Mutating a helical minibinder against a Rhodoferax c-type cytochrome

The starting design was a 77-residue, three-helix minibinder that sat against a helix and neighboring loops of a c-type cytochrome from Rhodoferax. All structures and binding effects described here were computed, and none was measured.

Target sequence, possibly one domain of the protein: MLGASLLAQAQTVDVAAAEALVLANKCNKCHSVDKQKDGPSFKKTAAKYKGKADAEAKLVTHLTTSPMIEIEGVKEEHTKVKAKDDAAIKNLAQYILTR

Starting binder: QISEAIIKMLKSIFMVIKRLAREVDNDRLRRKVRVFEAILDIMENFDLDPEELFDMYEFFLDKADEFFELVAESMNQ

Predicted starting complex, target first:
Amino acid sequence: MLGASLLAQAQTVDVAAAEALVLANKCNKCHSVDKQKDGPSFKKTAAKYKGKADAEAKLVTHLTTSPMIEIEGVKEEHTKVKAKDDAAIKNLAQYILTR
Amino acid sequence: QISEAIIKMLKSIFMVIKRLAREVDNDRLRRKVRVFEAILDIMENFDLDPEELFDMYEFFLDKADEFFELVAESMNQ
């Protein structure tokens, strides 16, 4: 009972896979972990979603649907993440949420 | 091509890394093996431009330096 519940919640973010994917998709051109660039830092994004149950789903949607974003008054489409599968995209979302 | 040669060289380095992680028998070293798998998987399966390829190559080398430093620390026991 208690042990099964604790085991079910033992999820680990694959930091290595997420960092590699960040570089492969050039996310670092607009984002960093702790400083504002053209996009918000990953820490700022994590803070925005702290305690929100739909955070992962919203980030996955953001990463997969090329939403319109605004940079210095110019509207652009956000890049669509190149990834091996949906699990890699969910892992990247959790990596961002845990910065 | 050049990308294939770089990937082949990195795979050779990775074979050494995997062997050291097994022989030193350290959980932290074993977990760090994963990053090299992730980098190589992307380099082999993604259509990377030269800048992206160079970034992945540099990332591999940075992580390899970290790994070998941990090996040296583990051997100071």

The binder's second helix laid Val35, Ala38 and Ile42 along target Ala16, Ala17, Ala20, Leu21 and Ala24, and Phe46 in the following loop reached target Lys82 and Ala83. From the third helix, Met56 and Phe59 covered target Glu19, Ala20, Leu23 and Ala24. Salt bridges ringed this mostly nonpolar patch, joining binder Arg34 to target Asp14, and binder Asp49, Glu51 and Glu52 to target Lys26, Lys29 and Lys82. Each mutant was made from the best binder so far, the working design, and compared with it.

The first mutation, K18Q, replaced a first-helix lysine that had no steady contact with the target. Predicted affinity was essentially unchanged, and the mutation was not kept. The glutamine also stayed clear of the target, although binder Ala38 picked up a contact with target Ala16.

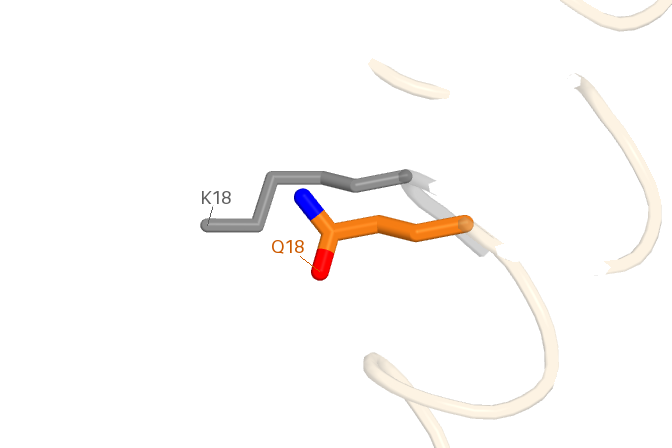
K18Q is shown with the old side chain gray and the new one orange; target residues, blue in these close-ups, are too distant to appear here. In every panel, a dashed line is a polar contact in that particular model; the text goes by what most predictions agree on, which may be fewer bonds.

K32L changed a second-helix lysine that likewise made no lasting contact. The mutant scored above the starting binder and became the working design. Leu32 did not engage the target either, but the pose shifted. Binder Arg31 formed a salt bridge with target Glu19, binder Arg34 met target Ala17, and binder Val35 moved from target Ala16 to Ala20. Binder Ile42 and Phe46 lost target Ala20 and Leu21, respectively. The benefit was presumably indirect, through how the helix sat.

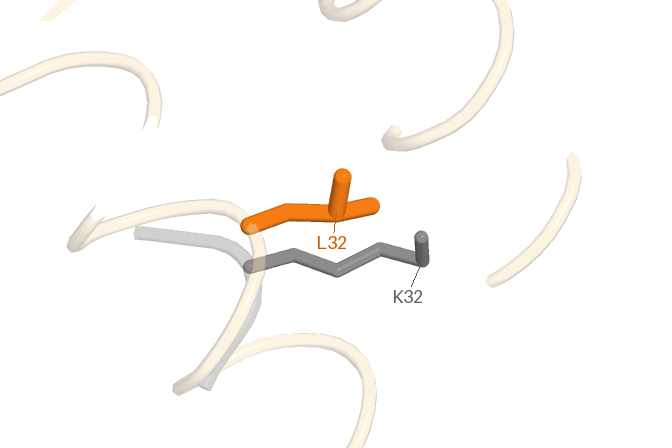
K32L is shown with the old binder laid onto the new pose and no target residue within drawing range.

I42A shortened a second-helix isoleucine that now rested against target Ala24 and Lys82. Predicted affinity fell sharply, and Ile42 stayed. The mutant could not be placed on the target with confidence. Since the target's alanines offer so little side chain, the binder probably has to supply the bulk that fills this space.

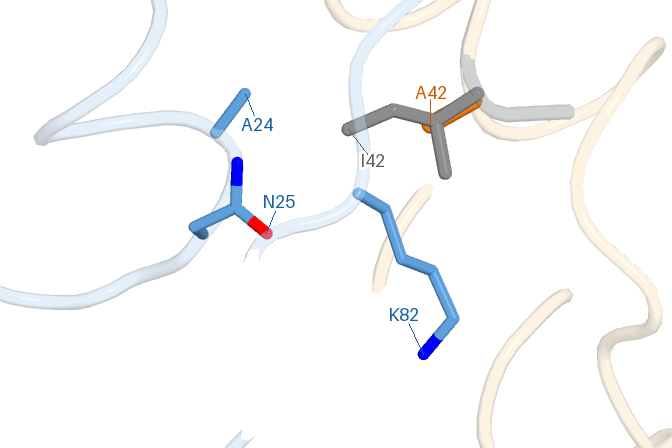
I42A is laid onto the earlier design's pose, beside target Ala24, Asn25 and Lys82.

In the third helix, M56L replaced a methionine that by then only grazed target Ala24. It was computed to be favorable and was carried forward. Leucine made the same light contact, so the contacts do not explain the gain. One possibility is that a less flexible side chain was easier to hold in place.

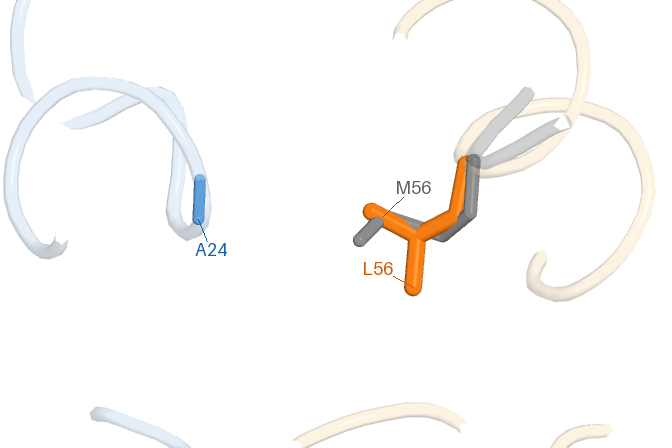
M56L is shown next to target Ala24.

A38V enlarged a second-helix alanine lying against target Ala20. This mutant scored far below the working design and was dropped. No reliable binding pose emerged. The helices likely approach too closely here for a branched side chain, and valine is also less suited to a helix than alanine.

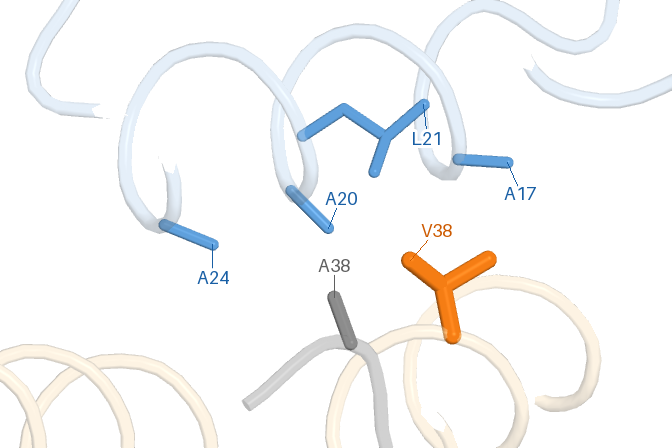
A38V is shown with target Ala17, Ala20, Leu21 and Ala24.

F46L changed the loop phenylalanine, which was leaning on target Lys82. The mutation was predicted to boost binding and joined the working design. Leu46 contacted both Lys82 and Ala83 of the target, and the pose shifted again. Binder Asp41 gained a salt bridge to target Lys84, binder Ile42 regained target Ala20, and binder Ala38 moved from target Ala20 to Ala16. Binder Arg34 and Val35 gave up target Ala17 and Ala20, respectively. A smaller hydrophobic residue may have let the binder settle more comfortably against the target's lysine-bearing loop.

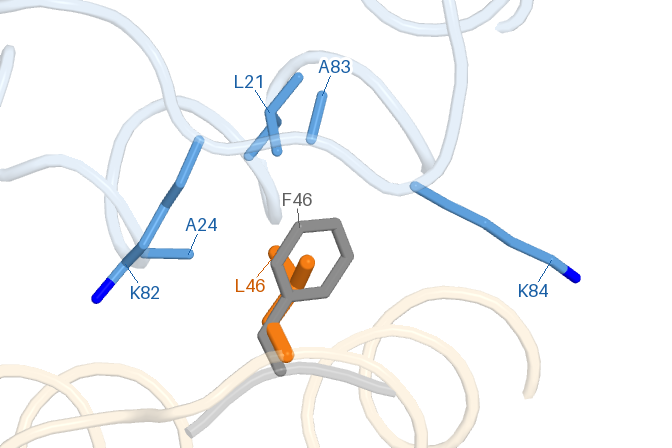
F46L is shown with the old binder laid onto the new pose, near target Leu21, Ala24, Lys82, Ala83 and Lys84.

E52D removed one methylene from a third-helix glutamate that lay against target Ala24 and Lys26 and formed salt bridges with Lys26 and Lys82. It was computed to be strongly unfavorable and was rejected. Asp52 held on to target Lys26 but lost Ala24 and Lys82. Binder Glu51 and Asp55 paired with Lys26 as binder Asp49 let go, and binder Phe59 lost target Glu19. With the charge unchanged, the likely problem was reach.

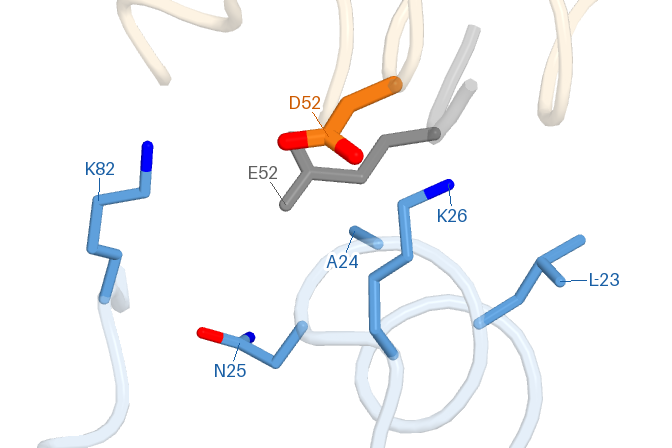
E52D is shown among target Leu23, Ala24, Asn25, Lys26 and Lys82.

R28Q neutralized a second-helix arginine with no regular partner on the target. The mutant scored level with the working design and was not adopted. Gln28 found no partner either, as would be expected outside the interface.

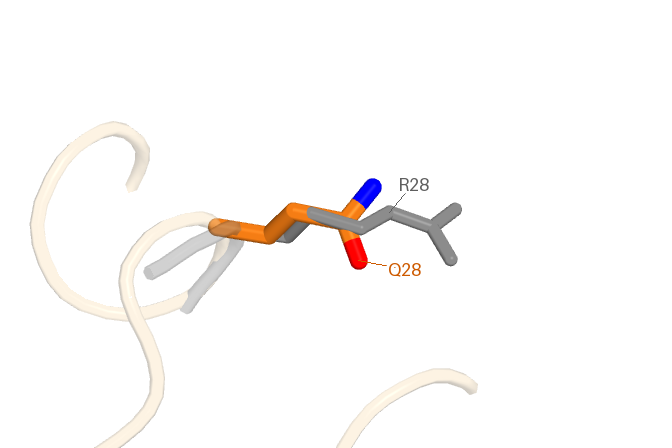
R28Q is shown with no target residue near enough to draw.

D49S replaced the loop aspartate that formed a salt bridge with target Lys26. Predicted affinity fell steeply, so Asp49 was retained. The serine merely brushed target Lys82. Binder Leu48 and Glu52 both came away from target Ala24, and Glu52 lost its bridge to Lys26. New bridges from binder Glu51 and Asp55 to that lysine did not compensate, which suggests that Asp49 helped position the loop as well as supplying charge.

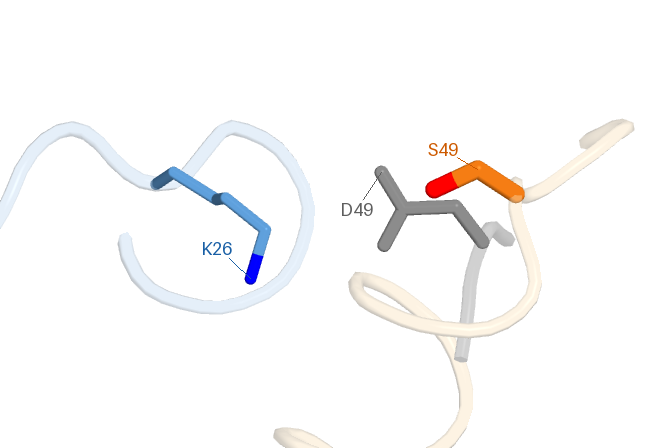
D49S is shown beside target Lys26.

The next mutant combined V35I, D41E, E51D and E52Q. Binder Val35 had touched target Ala16, while binder Asp41 had paired with target Lys84, Glu51 with target Lys29, and Glu52 with target Lys26 and Lys82. The set was predicted to diminish binding greatly and was discarded. Ile35 only skimmed Ala16, Glu41 had no steady contact, and Asp51 bridged to Lys26 instead. Gln52 stayed against target Ala24 and Lys26 and hydrogen-bonded to the Ala24 backbone, but formed no salt bridge. Lost charge pairing is a plausible cause, though no single mutation can be blamed.

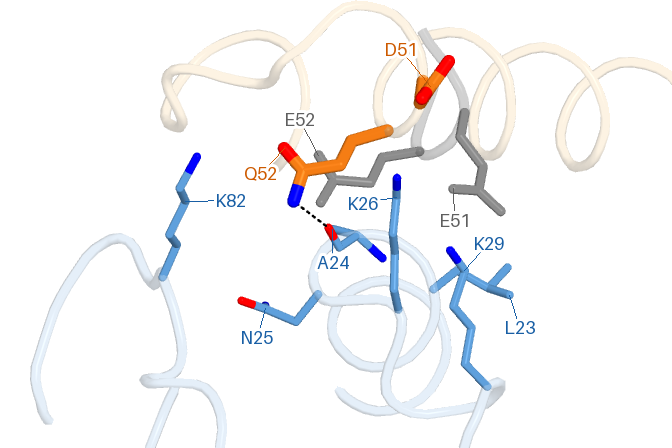
E52Q and E51D are shown with target Leu23, Ala24, Asn25, Lys26, Lys29 and Lys82.

L46P, L48Q, E52A and F59W also came together. Binder Leu46 had contacted target Lys82 and Ala83, Leu48 target Ala24, and Phe59 target Glu19 and Leu23, while Glu52 held its lysine bridges. The mutant scored far below the working design and was set aside. Pro46 lost contact, Gln48 scarcely reached Ala24, and Ala52 kept only Ala24. Binder Asp47 also lost its backbone hydrogen bond to target Lys82. Trp59 added target Ala20 and binder Glu51 bridged to target Lys26, but the losses in the loop and at position 52 probably outweighed those additions.

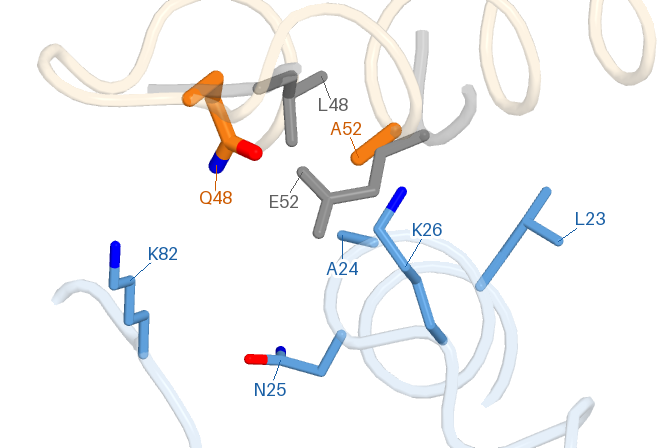
E52A and L48Q are shown with target Leu23, Ala24, Asn25, Lys26 and Lys82.

D41W put tryptophan in place of the second-helix aspartate paired with target Lys84. The change was computed to be highly unfavorable and was not kept. The model gave no dependable pose. Losing the salt bridge, adding a bulky ring, or both could account for that.

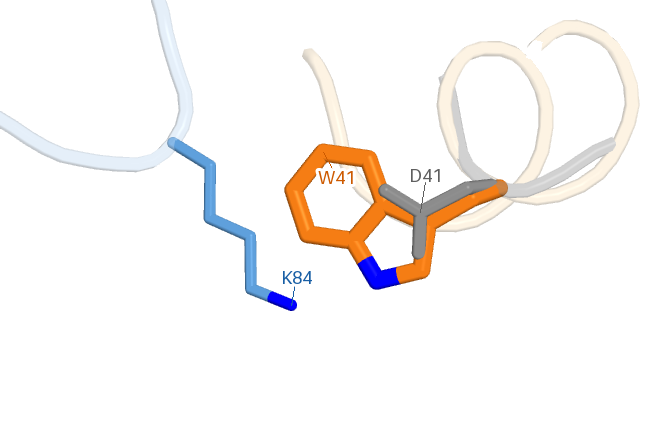
D41W is laid onto the earlier design's pose, next to target Lys84.

Another mutant carried R34S, I39S, E52A and D55H. Binder Arg34 had bridged to target Asp14, and Glu52 to target Lys26 and Lys82. Binder Ile39 had lightly touched target Ala20, as Asp55 had target Leu23, Asn28 and Lys29. Predicted affinity fell a long way, and the working design stood. Ser34, Ser39 and Ala52 made only glancing contacts, and His55 made no steady one. Removing salt bridges from both helices probably did the damage, although the individual effects cannot be separated.

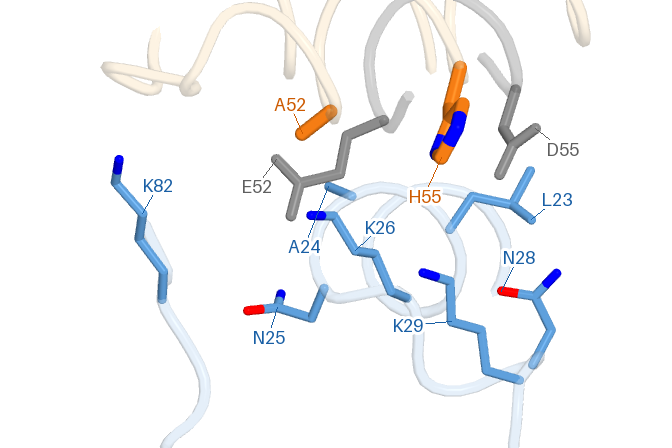
E52A and D55H are shown with target Leu23, Ala24, Asn25, Lys26, Asn28, Lys29 and Lys82.

R22S replaced a first-helix arginine that did not engage the target. It was computed to be about neutral and was left out. The serine made no steady contact either, so the interface likely had little to lose or gain.

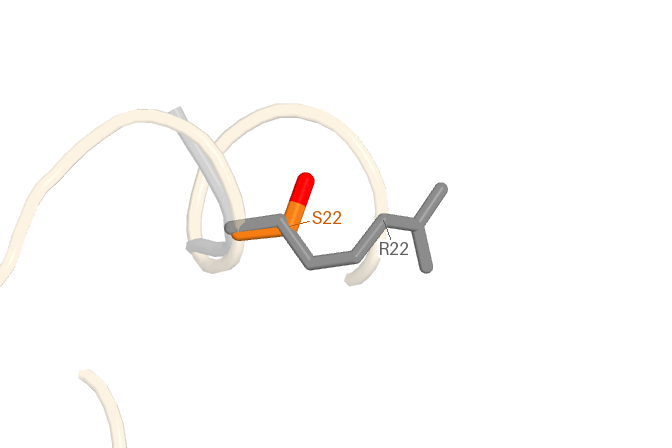
R22S is shown with no target residue in drawing range.

F59L altered the third-helix phenylalanine resting on target Glu19 and Leu23. Predicted affinity hardly moved, and Phe59 stayed. Leucine kept the Leu23 contact and lost Glu19, suggesting that a nonpolar side chain against Leu23 was sufficient without the aromatic ring.

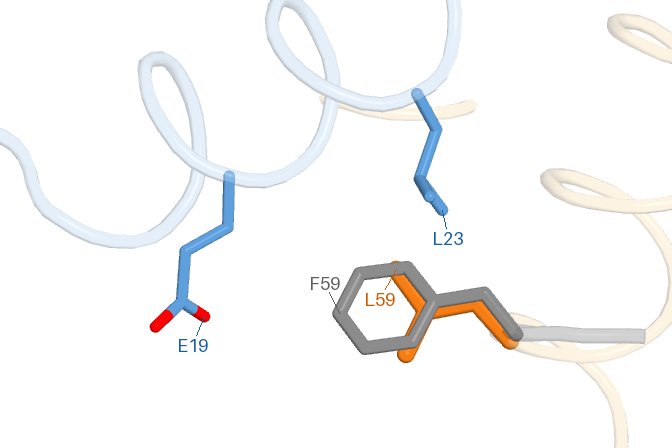
F59L is shown with target Glu19 and Leu23.

K18Q then appeared alongside D47E, D55S and A64R. Binder Lys18 and Ala64 had no steady target contacts, Asp47 made a backbone hydrogen bond to target Lys82, and Asp55 grazed target Leu23, Asn28 and Lys29. Predicted affinity rose, and all four mutations were carried forward. Glu47 preserved the hydrogen bond, Ser55 settled against target Leu23, and binder Glu51 gained a bridge to target Lys26. Gln18 and Arg64 stayed off the interface. The closer fit at position 55 may have helped, but it was never tested alone. K18Q had been neutral in the starting binder, and the Glu51 bridge had also appeared in unfavorable mutants, so neither is a convincing explanation by itself.

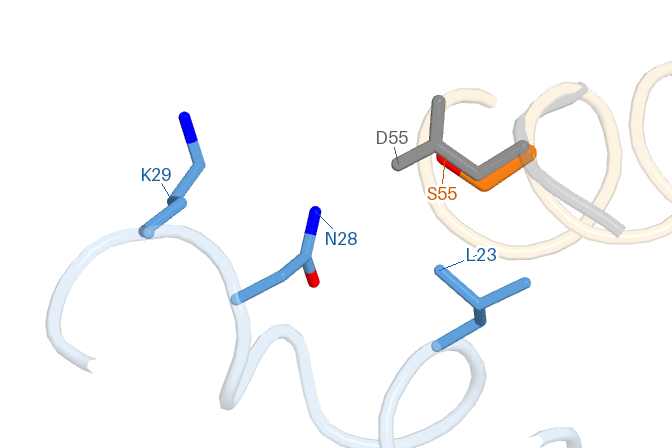
D55S is shown with target Leu23, Asn28 and Lys29.

N45W, L46E, E51F and E52S were introduced as a group. Binder Asn45 had lain against target Lys84 and Leu46 against target Lys82 and Ala83. Binder Glu51 had bridged to target Lys26 and Lys29, and Glu52 to target Lys82. The group was predicted to diminish binding severely and was rejected. With no trustworthy pose, there were no new contacts to interpret. Removing lysine-facing acids while putting a charge at a hydrophobic position may have disrupted too much at once.

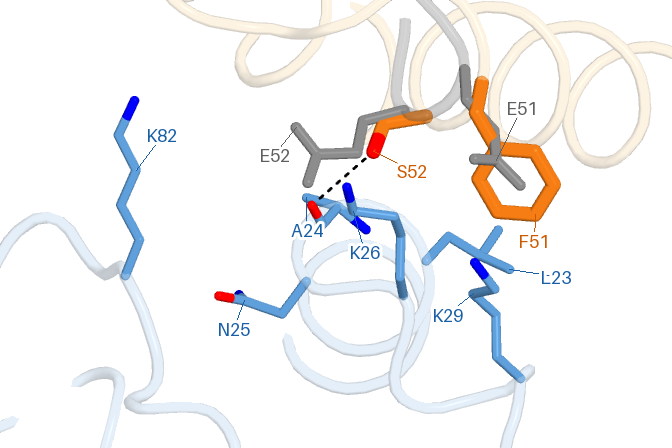
E52S and E51F are shown with target Leu23, Ala24, Asn25, Lys26, Lys29 and Lys82.

A72P changed an alanine near the end of the third helix that had no stable target contact. The mutant scored about the same as the working design and was not taken up. Pro72 also lay outside the interface. Proline tends to break helices, but any distortion here was perhaps too remote to matter.

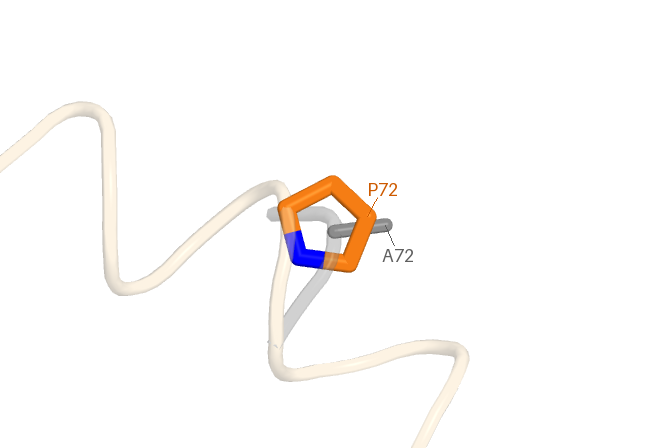
A72P is shown without target residues, as none lies close enough.

R31S replaced the second-helix arginine that had once paired with target Glu19 but no longer had a steady contact. Predicted affinity stayed about level, and Arg31 remained. Ser31 had no partner either, which suggests that the position mattered little in this pose.

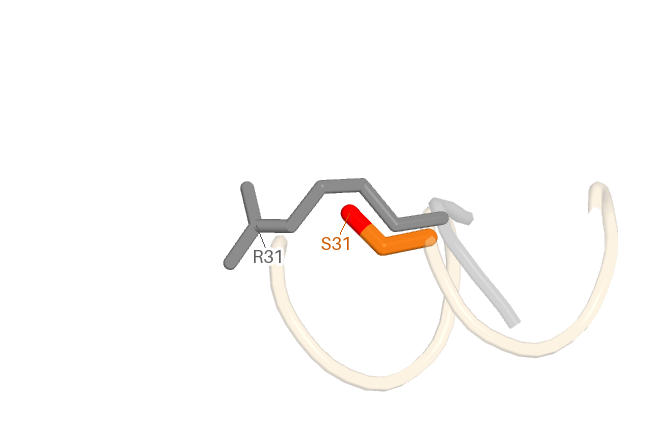
R31S is shown with no target residue close enough to include.

The best design overall therefore carried K18Q, K32L, F46L, D47E, D55S, M56L and A64R. It scored far above the starting binder, and its interface was predicted with confidence.

Final binder: QISEAIIKMLKSIFMVIQRLAREVDNDRLRRLVRVFEAILDIMENLELDPEELFSLYEFFLDKRDEFFELVAESMNQ

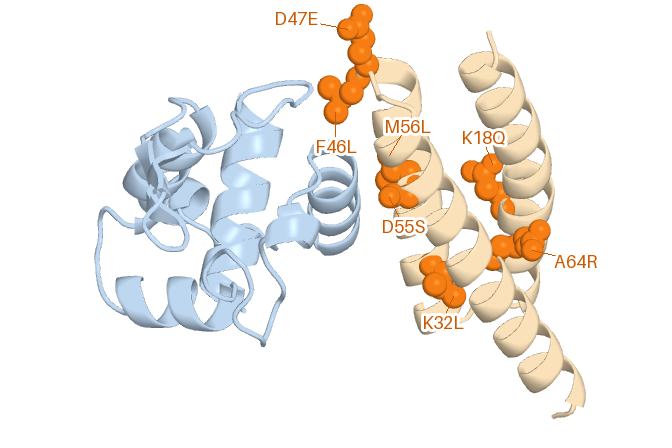
The whole final complex is shown with the target pale blue, the binder pale orange, and side chains that differ from the start as orange spheres.

For this target, the predictions favor a closely fitted nonpolar center over the alanine-rich helix. In the final design, binder Val35 and Ala38 met target Ala16, Ile42 covered target Ala20 and Leu21, and binder Leu48, Leu56 and Phe59 covered the face around target Leu23 and Ala24. Position 38 appears to need a small side chain and position 42 a larger hydrophobic one. Leucine was preferred to phenylalanine at 46 and to methionine at 56, while either leucine or phenylalanine served at 59.

Around that center, the predictions favor acids that reach the target's lysines: binder Asp41 for Lys84, Asp49 for Lys26, Glu51 for Lys26 and Lys29, and the full length of Glu52 for Lys82. Single mutations support positions 41, 49 and 52, whereas Glu51 and the pairing of binder Arg34 with target Asp14 were only changed in combinations. The changes to avoid are crowding position 38, hollowing out 42, shortening 52, and trading the lysine-paired acids for neutral or bulky residues.